Side-chain requirements for an antibody Fv against ribosomal protein bS16

A surface that mixes basic, acidic and nonpolar groups poses a difficult chemical problem. A binder must cover the nonpolar parts while compensating the charges and backbone groups that it shields from water. The site considered here, formed mainly by strands and loops, lay on small ribosomal subunit protein bS16 from Syntrophus aciditrophicus.

Target sequence: MAVKIRLARMGAKKKPFYRIVVSDSESPRDGRFLEIVGNYDPGKDPAEVNVKESRLLEWLSKGAKPTLTVSQLLQKKGIKVGA

Starting Fv: VH: EVQLVQSGAEVKKPGSSVKVSCKASGGSFRKSGISWVRQAPGQGLEWMGVIIPKYDKADYAQKFQGRVTITADESTSTAYMELSSLRSEDTAVYYCARDEPDWYSSHFAYWGQGTLVTVSS VL: NFMLTQPHSVSESPGKTVTISCTRSSGNIENDIVQWYQQRPGSAPTTVIYRFDERPSGVPDRFSGSIDSSSNSASLTISGLKTEDEADYYCQSLDSSSQELVFGGGTKLTVL

Here is the predicted structure of the unmutated complex.
């Protein structure tokens, strides 16, 4: 079973705001997700990133794969991503 | 041509449990979220919880945590909601609803016809 | 957790325009998707607006959705009112902290 950790656009059209979500790897980009593990507000200066770290780490330990964009956000936040 | 057909009305005594079924046809049952939403007479809509059958993953509104169990049977494409320790305040129409998993939507696109559960002594 | 507050009832004449508000008690309305449902008497709800301002296929363009960040509210606007629009209307959003879906209290629309 393949799950990924991706950004989901949850904000209004004029307000770019994202949730960091765990979803089925076969789901459409803005489709169904399993759990919300954080948020990303690129409209703030500096950009705001919040992570439910214990929930995120549990999913990573079960083999969830972050997208490239999420990996970069986690790295900037100082959160270690396994593979 | 997605259709959700629920089990019939029930009359229950306080302290008992009720289990309502929701049979889905059309579309993919396995990957859909099946939510349960209730509506007491003359009242608004209240979300109770959801199951995603592929993952056997149920999440519940905190108000119902401990009293509600939502399950799914993929072989029959049927979701179930069981509410225990019934009280008169649980008298309501219980709906199942399925979201439409498209690339920009997660709204409840399909609803069952509703199941009236009456709790009376 | 937050609440979504709607007026209990609104009324307006056929052909006119009505706006139903949905005010979020805490957190920012613009950060979590807002849906709108119509429920006619004796029927299950149906979606009239999703993702703030999108219409499902079959919903007329006289239904529109908007948000106002300053009042922390979403609005459903129905122009060219018809008697068939007489129904209860509910807004719905996501409480991302609890992962609960939250409905507004509902608004009864009367078309006089």
């Amino acid at each position: 079973m393949a799950v990924k950790i991706r950004l989901a656009r949850m904000g209004a059209k004029k307000k770019p705001f994202y949730r960091i979500v765990v979803s089925d790897s076969e789901s459409p980009r803005d489709g169904r997700f399993l759990e919300i593990v954080g948020n990303y507000d690129p409209g703030k200066d500096p950009a705001e990133v919040n992570v439910k770290e214990s929930r995120l780490l549990e999913w990573l330990s079960k083999g969830a794969k972050p997208t490239l964009t999420v990996s970069q956000l986690l790295q900037k936040k100082g959160i270690k991503v396994g593979a | 041509e997605v259709q959700l057909v629920q089990s019939g009305a029930e009359v229950k005594k306080p302290g008992s449990s009720v289990k309502v079924s929701c049979k889905a046809s059309g579309g993919s049952f396995r990957k859909s979220g099946i939510s349960w939403v209730r509506q007491a007479p003359g009242q608004g809509l209240e979300w109770m919880g959801v199951i995603i059958p592929k993952y056997d993953k149920a999440d519940y509104a905190q108000k119902f945590q401990g009293r509600v169990t939502i399950t799914a049977d993929e072989s029959t494409s049927t979701a179930y909601m069981e509410l225990s320790s019934l009280r008169s305040e649980d008298t309501a129409v219980y709906y199942c609803a399925r979201d439409e998993p498209d690339w920009y939507s997660s709204h409840f696109a399909y609803w069952g016809q509703g199941t009236l559960v009456t709790v009376s002594s | 957790n937050f609440m979504l507050t709607q007026p209990h009832s609104v009324s307006e004449s056929p052909g006119k325009t009505v706006t139903i508000s949905c005010t979020r008690s805490s957190g920012n309305i613009e950060n979590d998707i807002v849906q709108w449902y119509q429920q006619r008497p004796g029927s299950a709800p149906t979606t009239v607006i999703y993702r703030f301002d999108e219409r499902p296929s079959g919903v007329p363009d006289r239904f529109s959705g908007s948000i106002d960040s300053s009042s922390n509210s979403a609005s459903l606007t129905i122009s060219g009112l018809k008697t068939e629009d007489e129904a209860d209307y509910y807004c719905q959003s996501l409480d991302s902290s609890s992962q609960e879906l939250v409905f507004g209290g509902g608004t009864k629309l009367t078309v006089l």

Binder residues carry the prefix H: for the heavy chain or L: for the light chain, and target residues have no prefix. Numbering is sequential along each chain and follows no antibody convention. All structures and effects on binding were computed, and none was measured. Each candidate was made from the running best, initially the starting Fv, and compared with it.

(1) With L:D53W in CDR-L2, predicted affinity fell. The aspartate had formed a salt bridge with K13, whereas the tryptophan lay against A12. At the same time, A12 lost its backbone hydrogen bond with L:E30 and its contact with L:F52. The indole thus appeared to sacrifice a charge pair while disturbing its neighbours on this target loop.

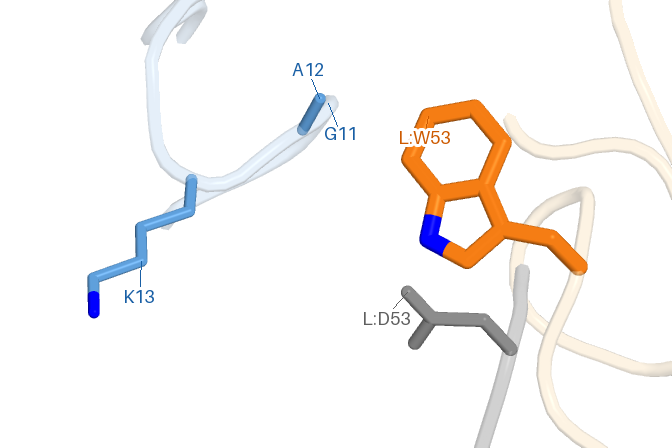
L:D53W beside target G11, A12 and K13, with the old side chain in gray, the new one in orange and target residues in blue. The close-ups each come from a single predicted structure, whose polar contacts are dashed; the description keeps to bonds found in a majority of the models.

(2) The candidate bearing H:K57M in CDR-H2 was predicted to bind far more weakly. The lysine had rested against L34 and donated a hydrogen bond to its backbone. Methionine offers a similarly flexible chain without the charged amino group, which suggested that this group mattered. No reliable bound structure emerged, so the new contacts could not be described.

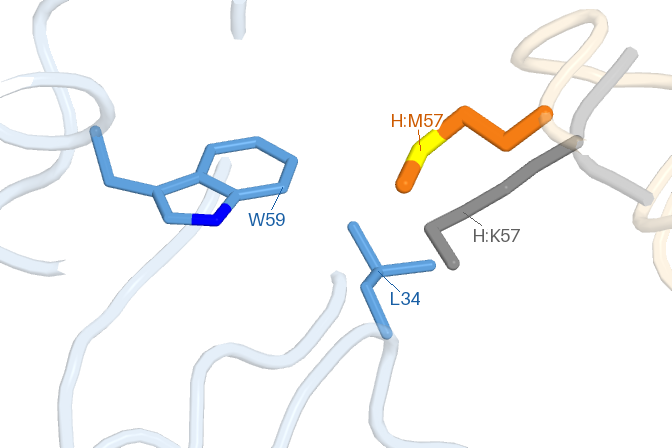
H:K57M with target L34 and W59.

(3) Predicted affinity was much lower with H:K57W. Tryptophan offered a broad surface and a potential hydrogen-bond donor in place of the lysine that had engaged L34, but it was also rigid and uncharged. The complex could not be modelled with confidence, leaving the effects of shape and charge unresolved.

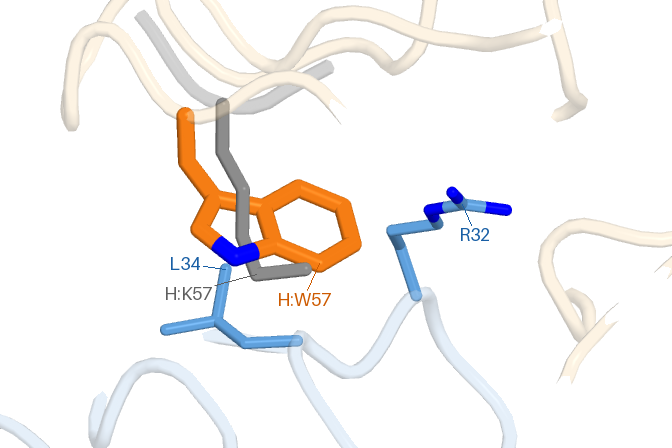
H:K57W with target R32 and L34.

(4) The CDR-L1 edit L:N31Q was predicted to be neutral. The longer amide kept the contact with F17 but lost the hydrogen bond to K15, while a backbone hydrogen bond appeared between L:L94 and R19. These changes may have offset one another, and the running best kept its asparagine.

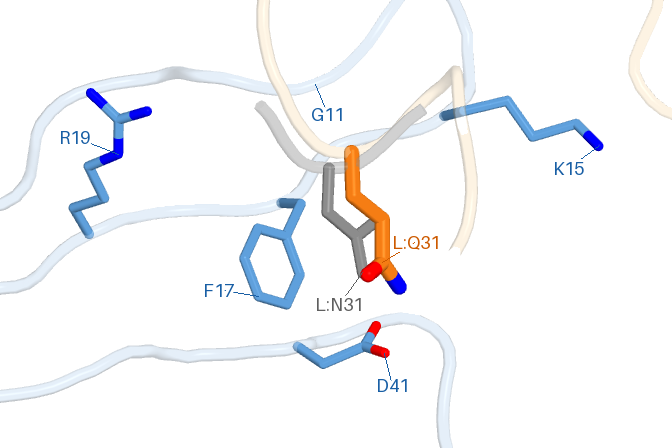
L:N31Q among target G11, K15, F17, R19 and D41.

(5) H:K57L was predicted to be strongly deleterious. Leucine might have suited the nonpolar side chain of L34, but it could not reproduce the lysine's hydrogen bond to the backbone, and the binding arrangement was left uncertain. Together with methionine and tryptophan, it implied that hydrophobic surface alone was insufficient here.

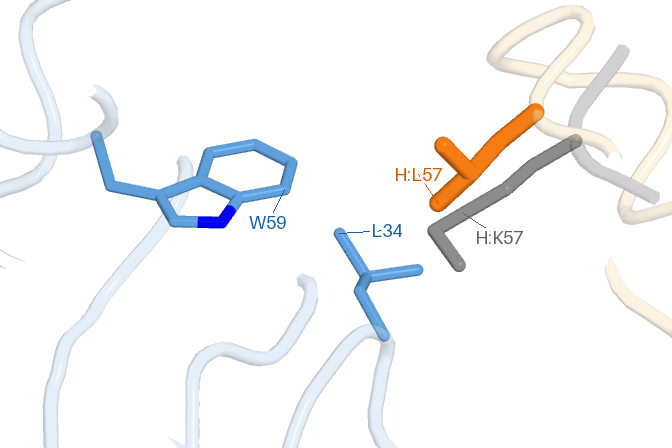
H:K57L with target L34 and W59.

(6) Predicted affinity rose with L:S96A in CDR-L3, and this candidate became the running best. The serine had lain against R19 and hydrogen-bonded to it, besides making a backbone hydrogen bond with K52. In this model alanine retained only the packing against R19, so the contacts did not explain the gain. One possibility was that the hydroxyl cost more to desolvate than its hydrogen bond returned.

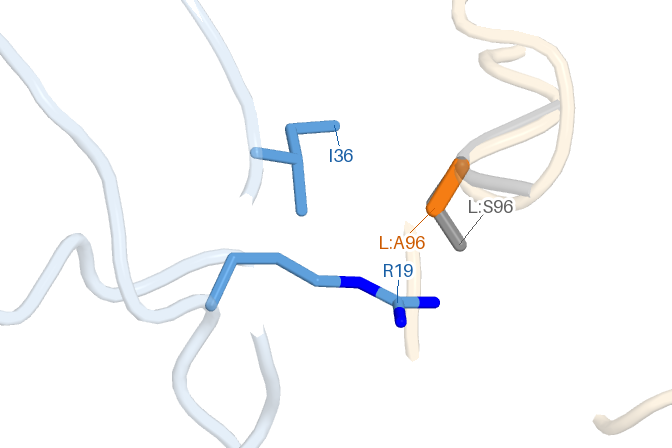
L:S96A near target R19 and I36.

(7) L:F52K in CDR-L2 lowered predicted affinity. The phenyl ring had covered G11 and A12, whereas the lysine hydrogen-bonded to the G11 backbone. The backbone bonds from L:E30 to A12 and from L:I33 to M10 disappeared, as did the packing of L:E30 against K15. New contacts from H:K57 to E35 and W59 did not compensate. A flat ring probably suited these small residues and helped to keep CDR-L1 aligned with the target loop.

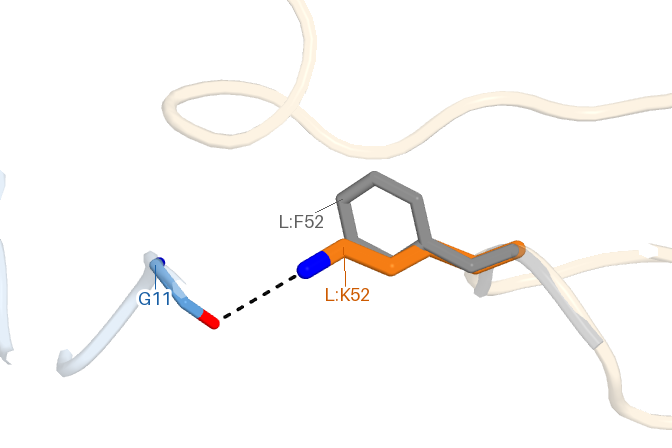
L:F52K near target G11, with the old binder superposed on the new pose.

(8) The charge reversal H:K31D in CDR-H1 was predicted to be damaging. The lysine had only grazed E26, and the aspartate made no persistent target contact. With E26 and D30 in the vicinity, the likeliest explanation was electrostatic, since charges can attract or repel without close packing.

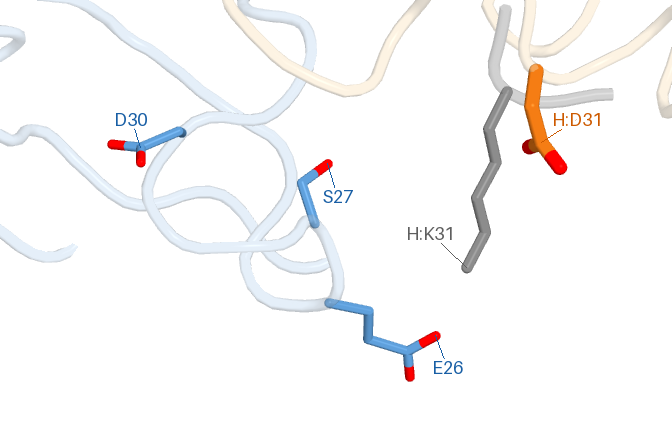
H:K31D with target E26, S27 and D30.

(9) Predicted affinity was essentially unchanged by H:D102G in CDR-H3. The aspartate had made marginal contact with P28, D30 and G31, and glycine had no stable partner. The side chain seemed to contribute little on balance, and the edit was not carried forward.

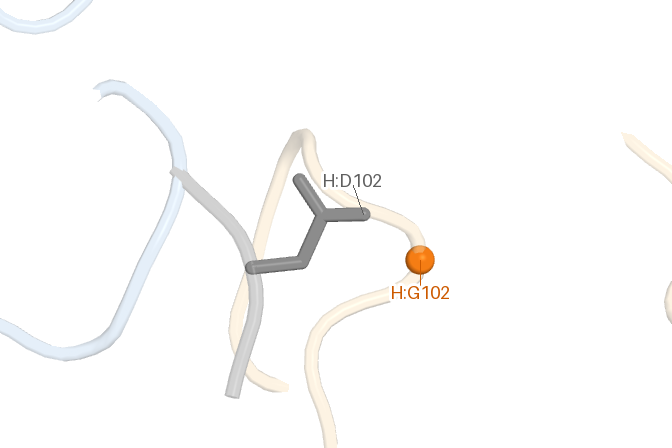
H:D102G, with the old binder superposed on the new pose and no target residue close enough to be drawn.

(10) With H:Y55M in CDR-H2, predicted affinity fell sharply. The tyrosine had packed against M1, V3, D24 and L34 and hydrogen-bonded to D24, but methionine reached only M1 and L34. Elsewhere, H:K54 gained a salt bridge with E26 and L:D53 lost its bridge with K13. This partly nonpolar, partly acidic patch appeared to suit a ring bearing a hydroxyl, although the edit did not separate those two features.

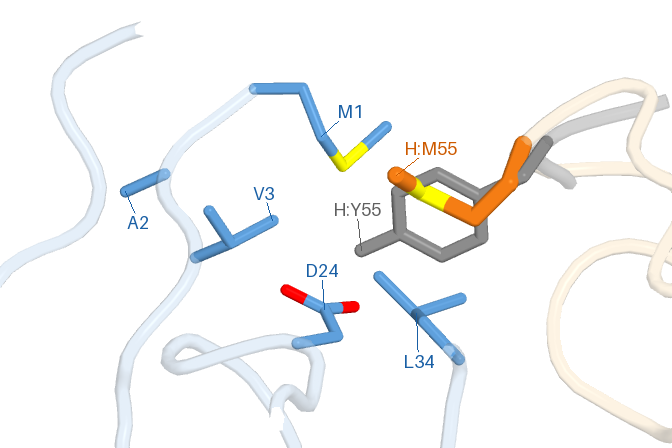
H:Y55M among target M1, A2, V3, D24 and L34.

(11) The candidate with H:S106L in CDR-H3 was predicted to bind more tightly and became the running best, with L:S96A retained. Serine had made no lasting contact, whereas leucine reached M10. In addition, H:P101 formed a backbone hydrogen bond with R32, and H:Y104 settled against G31 and R32. The larger nonpolar side chain plausibly filled unused space and helped to seat the loop.

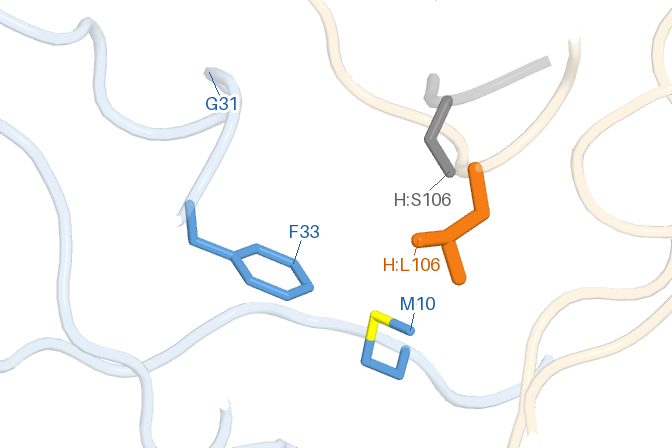
H:S106L near target M10, G31 and F33.

(12) Shortening that side chain through H:L106V was predicted to be deleterious. Valine touched F33 instead of M10, and R32 lost both the backbone bond with H:P101 and the contact with H:Y104. Since serine and valine were both inferior, the position seemed to need the reach or shape of leucine as well as nonpolar character.

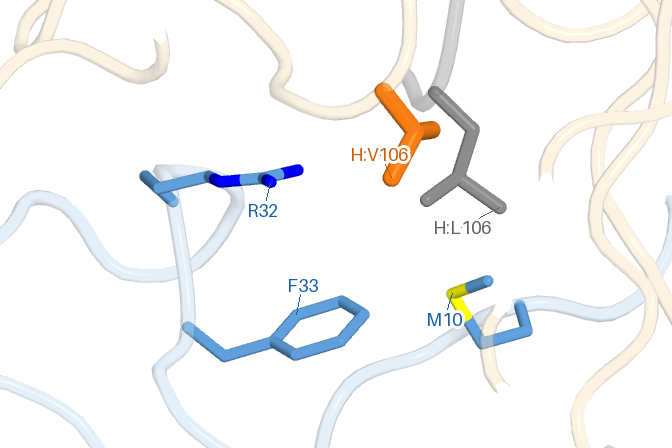
H:L106V near target M10, R32 and F33.

(13) H:W103Y in CDR-H3 was predicted to be tolerated, with no clear change in affinity. Tryptophan had packed against D30, while the smaller tyrosine only brushed D30 and G31. That packing apparently contributed little in this background, and tryptophan remained in the running best.

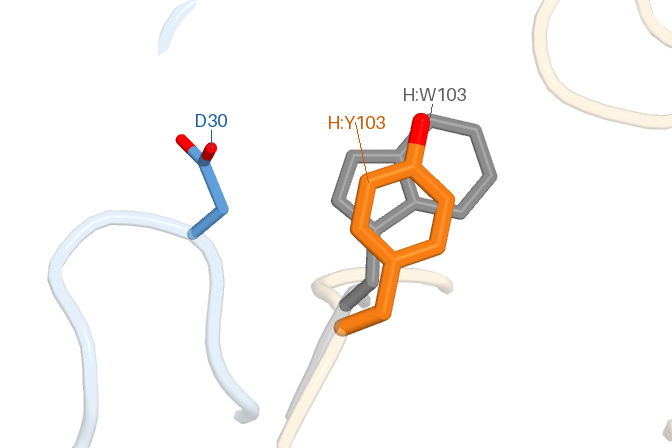
H:W103Y beside target D30.

(14) Predicted affinity was higher with L:L101E in CDR-L3, which joined the two edits already in the running best. Neither leucine nor glutamate made sustained contact with the target, so the effect was presumably indirect. H:W103 now packed against D24 and hydrogen-bonded to it, and H:K57 reached W59. In exchange, H:I52 lost contact with R32, H:Y55 lost contact with M1, and the backbone bond between H:P101 and R32 disappeared. The heavy-chain loops seemed to have resettled, although the contacts did not show how glutamate brought this about.

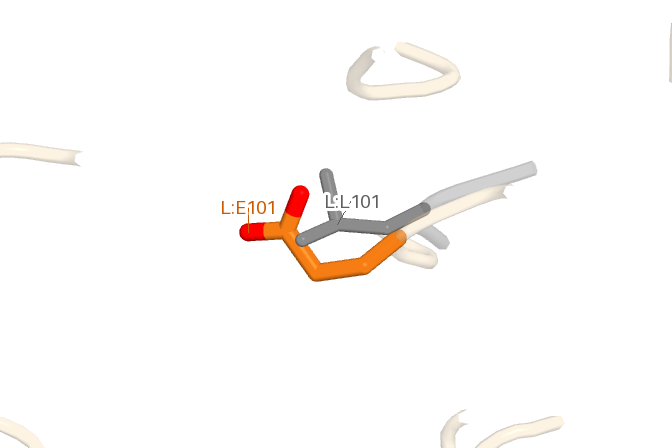
L:L101E, with no target residue close enough to be drawn.

(15) H:K54Y in CDR-H2 gave a candidate predicted to bind more weakly. A salt bridge with D24 was exchanged for packing against M1, and H:W103 lost its hydrogen bond to D24 and its contact with E26. H:K31 took up a salt bridge with D24 and H:I52 regained R32, but the deficit remained. The acidic residue was apparently better served by the original lysine together with the indole.

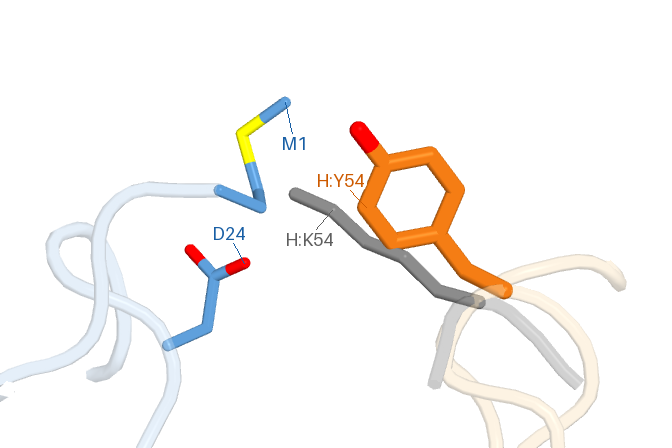
H:K54Y with target M1 and D24.

(16) The conservative edit H:K57R was predicted to be neutral and was not adopted. In the running best, the lysine hydrogen-bonded to the L34 backbone, packed against L34 and W59, and formed a salt bridge with E35. Arginine kept only the salt bridge and approached the like charge of target R55. Its tolerance, set against the large predicted losses with methionine, tryptophan and leucine, pointed to positive charge as the main requirement.

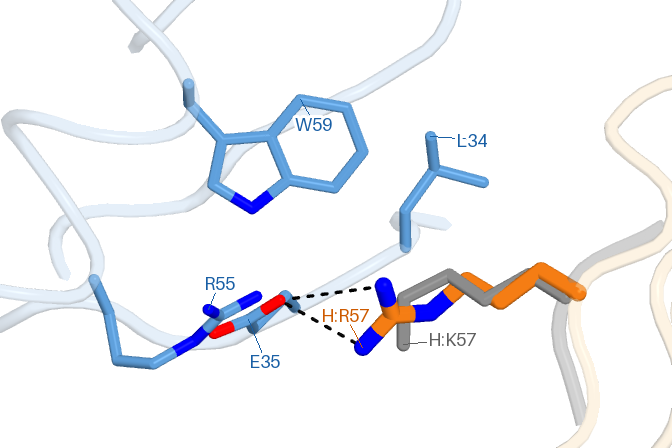
H:K57R among target L34, E35, R55 and W59.

(17) Predicted affinity stayed about the same with H:D59K in CDR-H2, and the running best was unchanged. The aspartate had lain at the very edge of contact with L34, and the lysine found no regular partner. Nearby, H:K57 lost its hydrogen bond to the L34 backbone and its packing against W59, which supported the inference that its charge mattered more than those contacts.

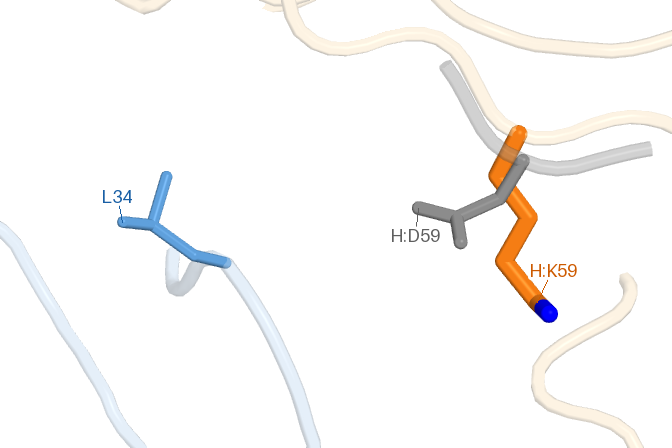
H:D59K near target L34.

The best design overall was candidate 14, which combined L:S96A, H:S106L and L:L101E. It was predicted to bind far more tightly than the starting Fv, and its interface was modelled with confidence.

Final Fv: VH: EVQLVQSGAEVKKPGSSVKVSCKASGGSFRKSGISWVRQAPGQGLEWMGVIIPKYDKADYAQKFQGRVTITADESTSTAYMELSSLRSEDTAVYYCARDEPDWYSLHFAYWGQGTLVTVSS VL: NFMLTQPHSVSESPGKTVTISCTRSSGNIENDIVQWYQQRPGSAPTTVIYRFDERPSGVPDRFSGSIDSSSNSASLTISGLKTEDEADYYCQSLDASSQEEVFGGGTKLTVL

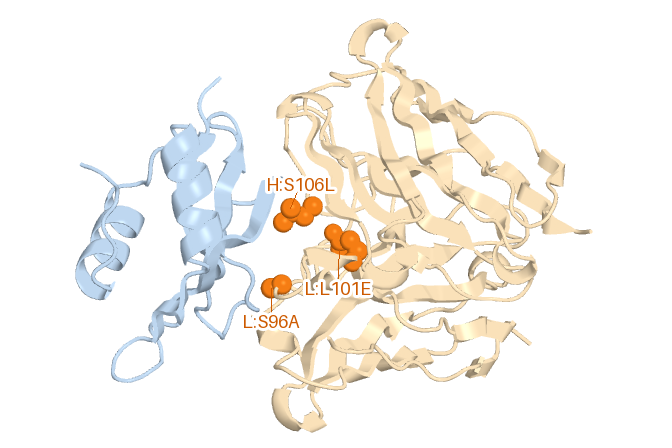
The whole final complex, with the target in pale blue, the binder in pale orange and the side chains that differ from the start as orange spheres.

Taken together, the predictions favored a binder that matched the target's charges locally. Near the acidic D24, E26 and E35, they favored lysines at H:54 and H:31 and either lysine or arginine at H:57. Opposite K13, they favored aspartate at L:53. The final model also paired H:D99 with R32, L:D32 with R19 and L:R51 with D30, although no candidate tested those positions.

For packing, the predictions favored tyrosine at H:55 across V3, D24 and L34, phenylalanine at L:52 over G11 and A12, and leucine at H:106, which lay against G31, R32 and F33 in the final model. Alanine was preferred to serine at L:96 beside R19, and glutamate to leucine at L:101, outside direct contact. L:31, H:59, H:102 and H:103 each tolerated the one alternative tried. The changes most strongly disfavored were uncharged residues at H:57 and loss of the tyrosine at H:55. The predictions also argued against trading a salt bridge for aromatic bulk, placing an acid at H:31, replacing the ring at L:52 with lysine, or shortening the leucine at H:106.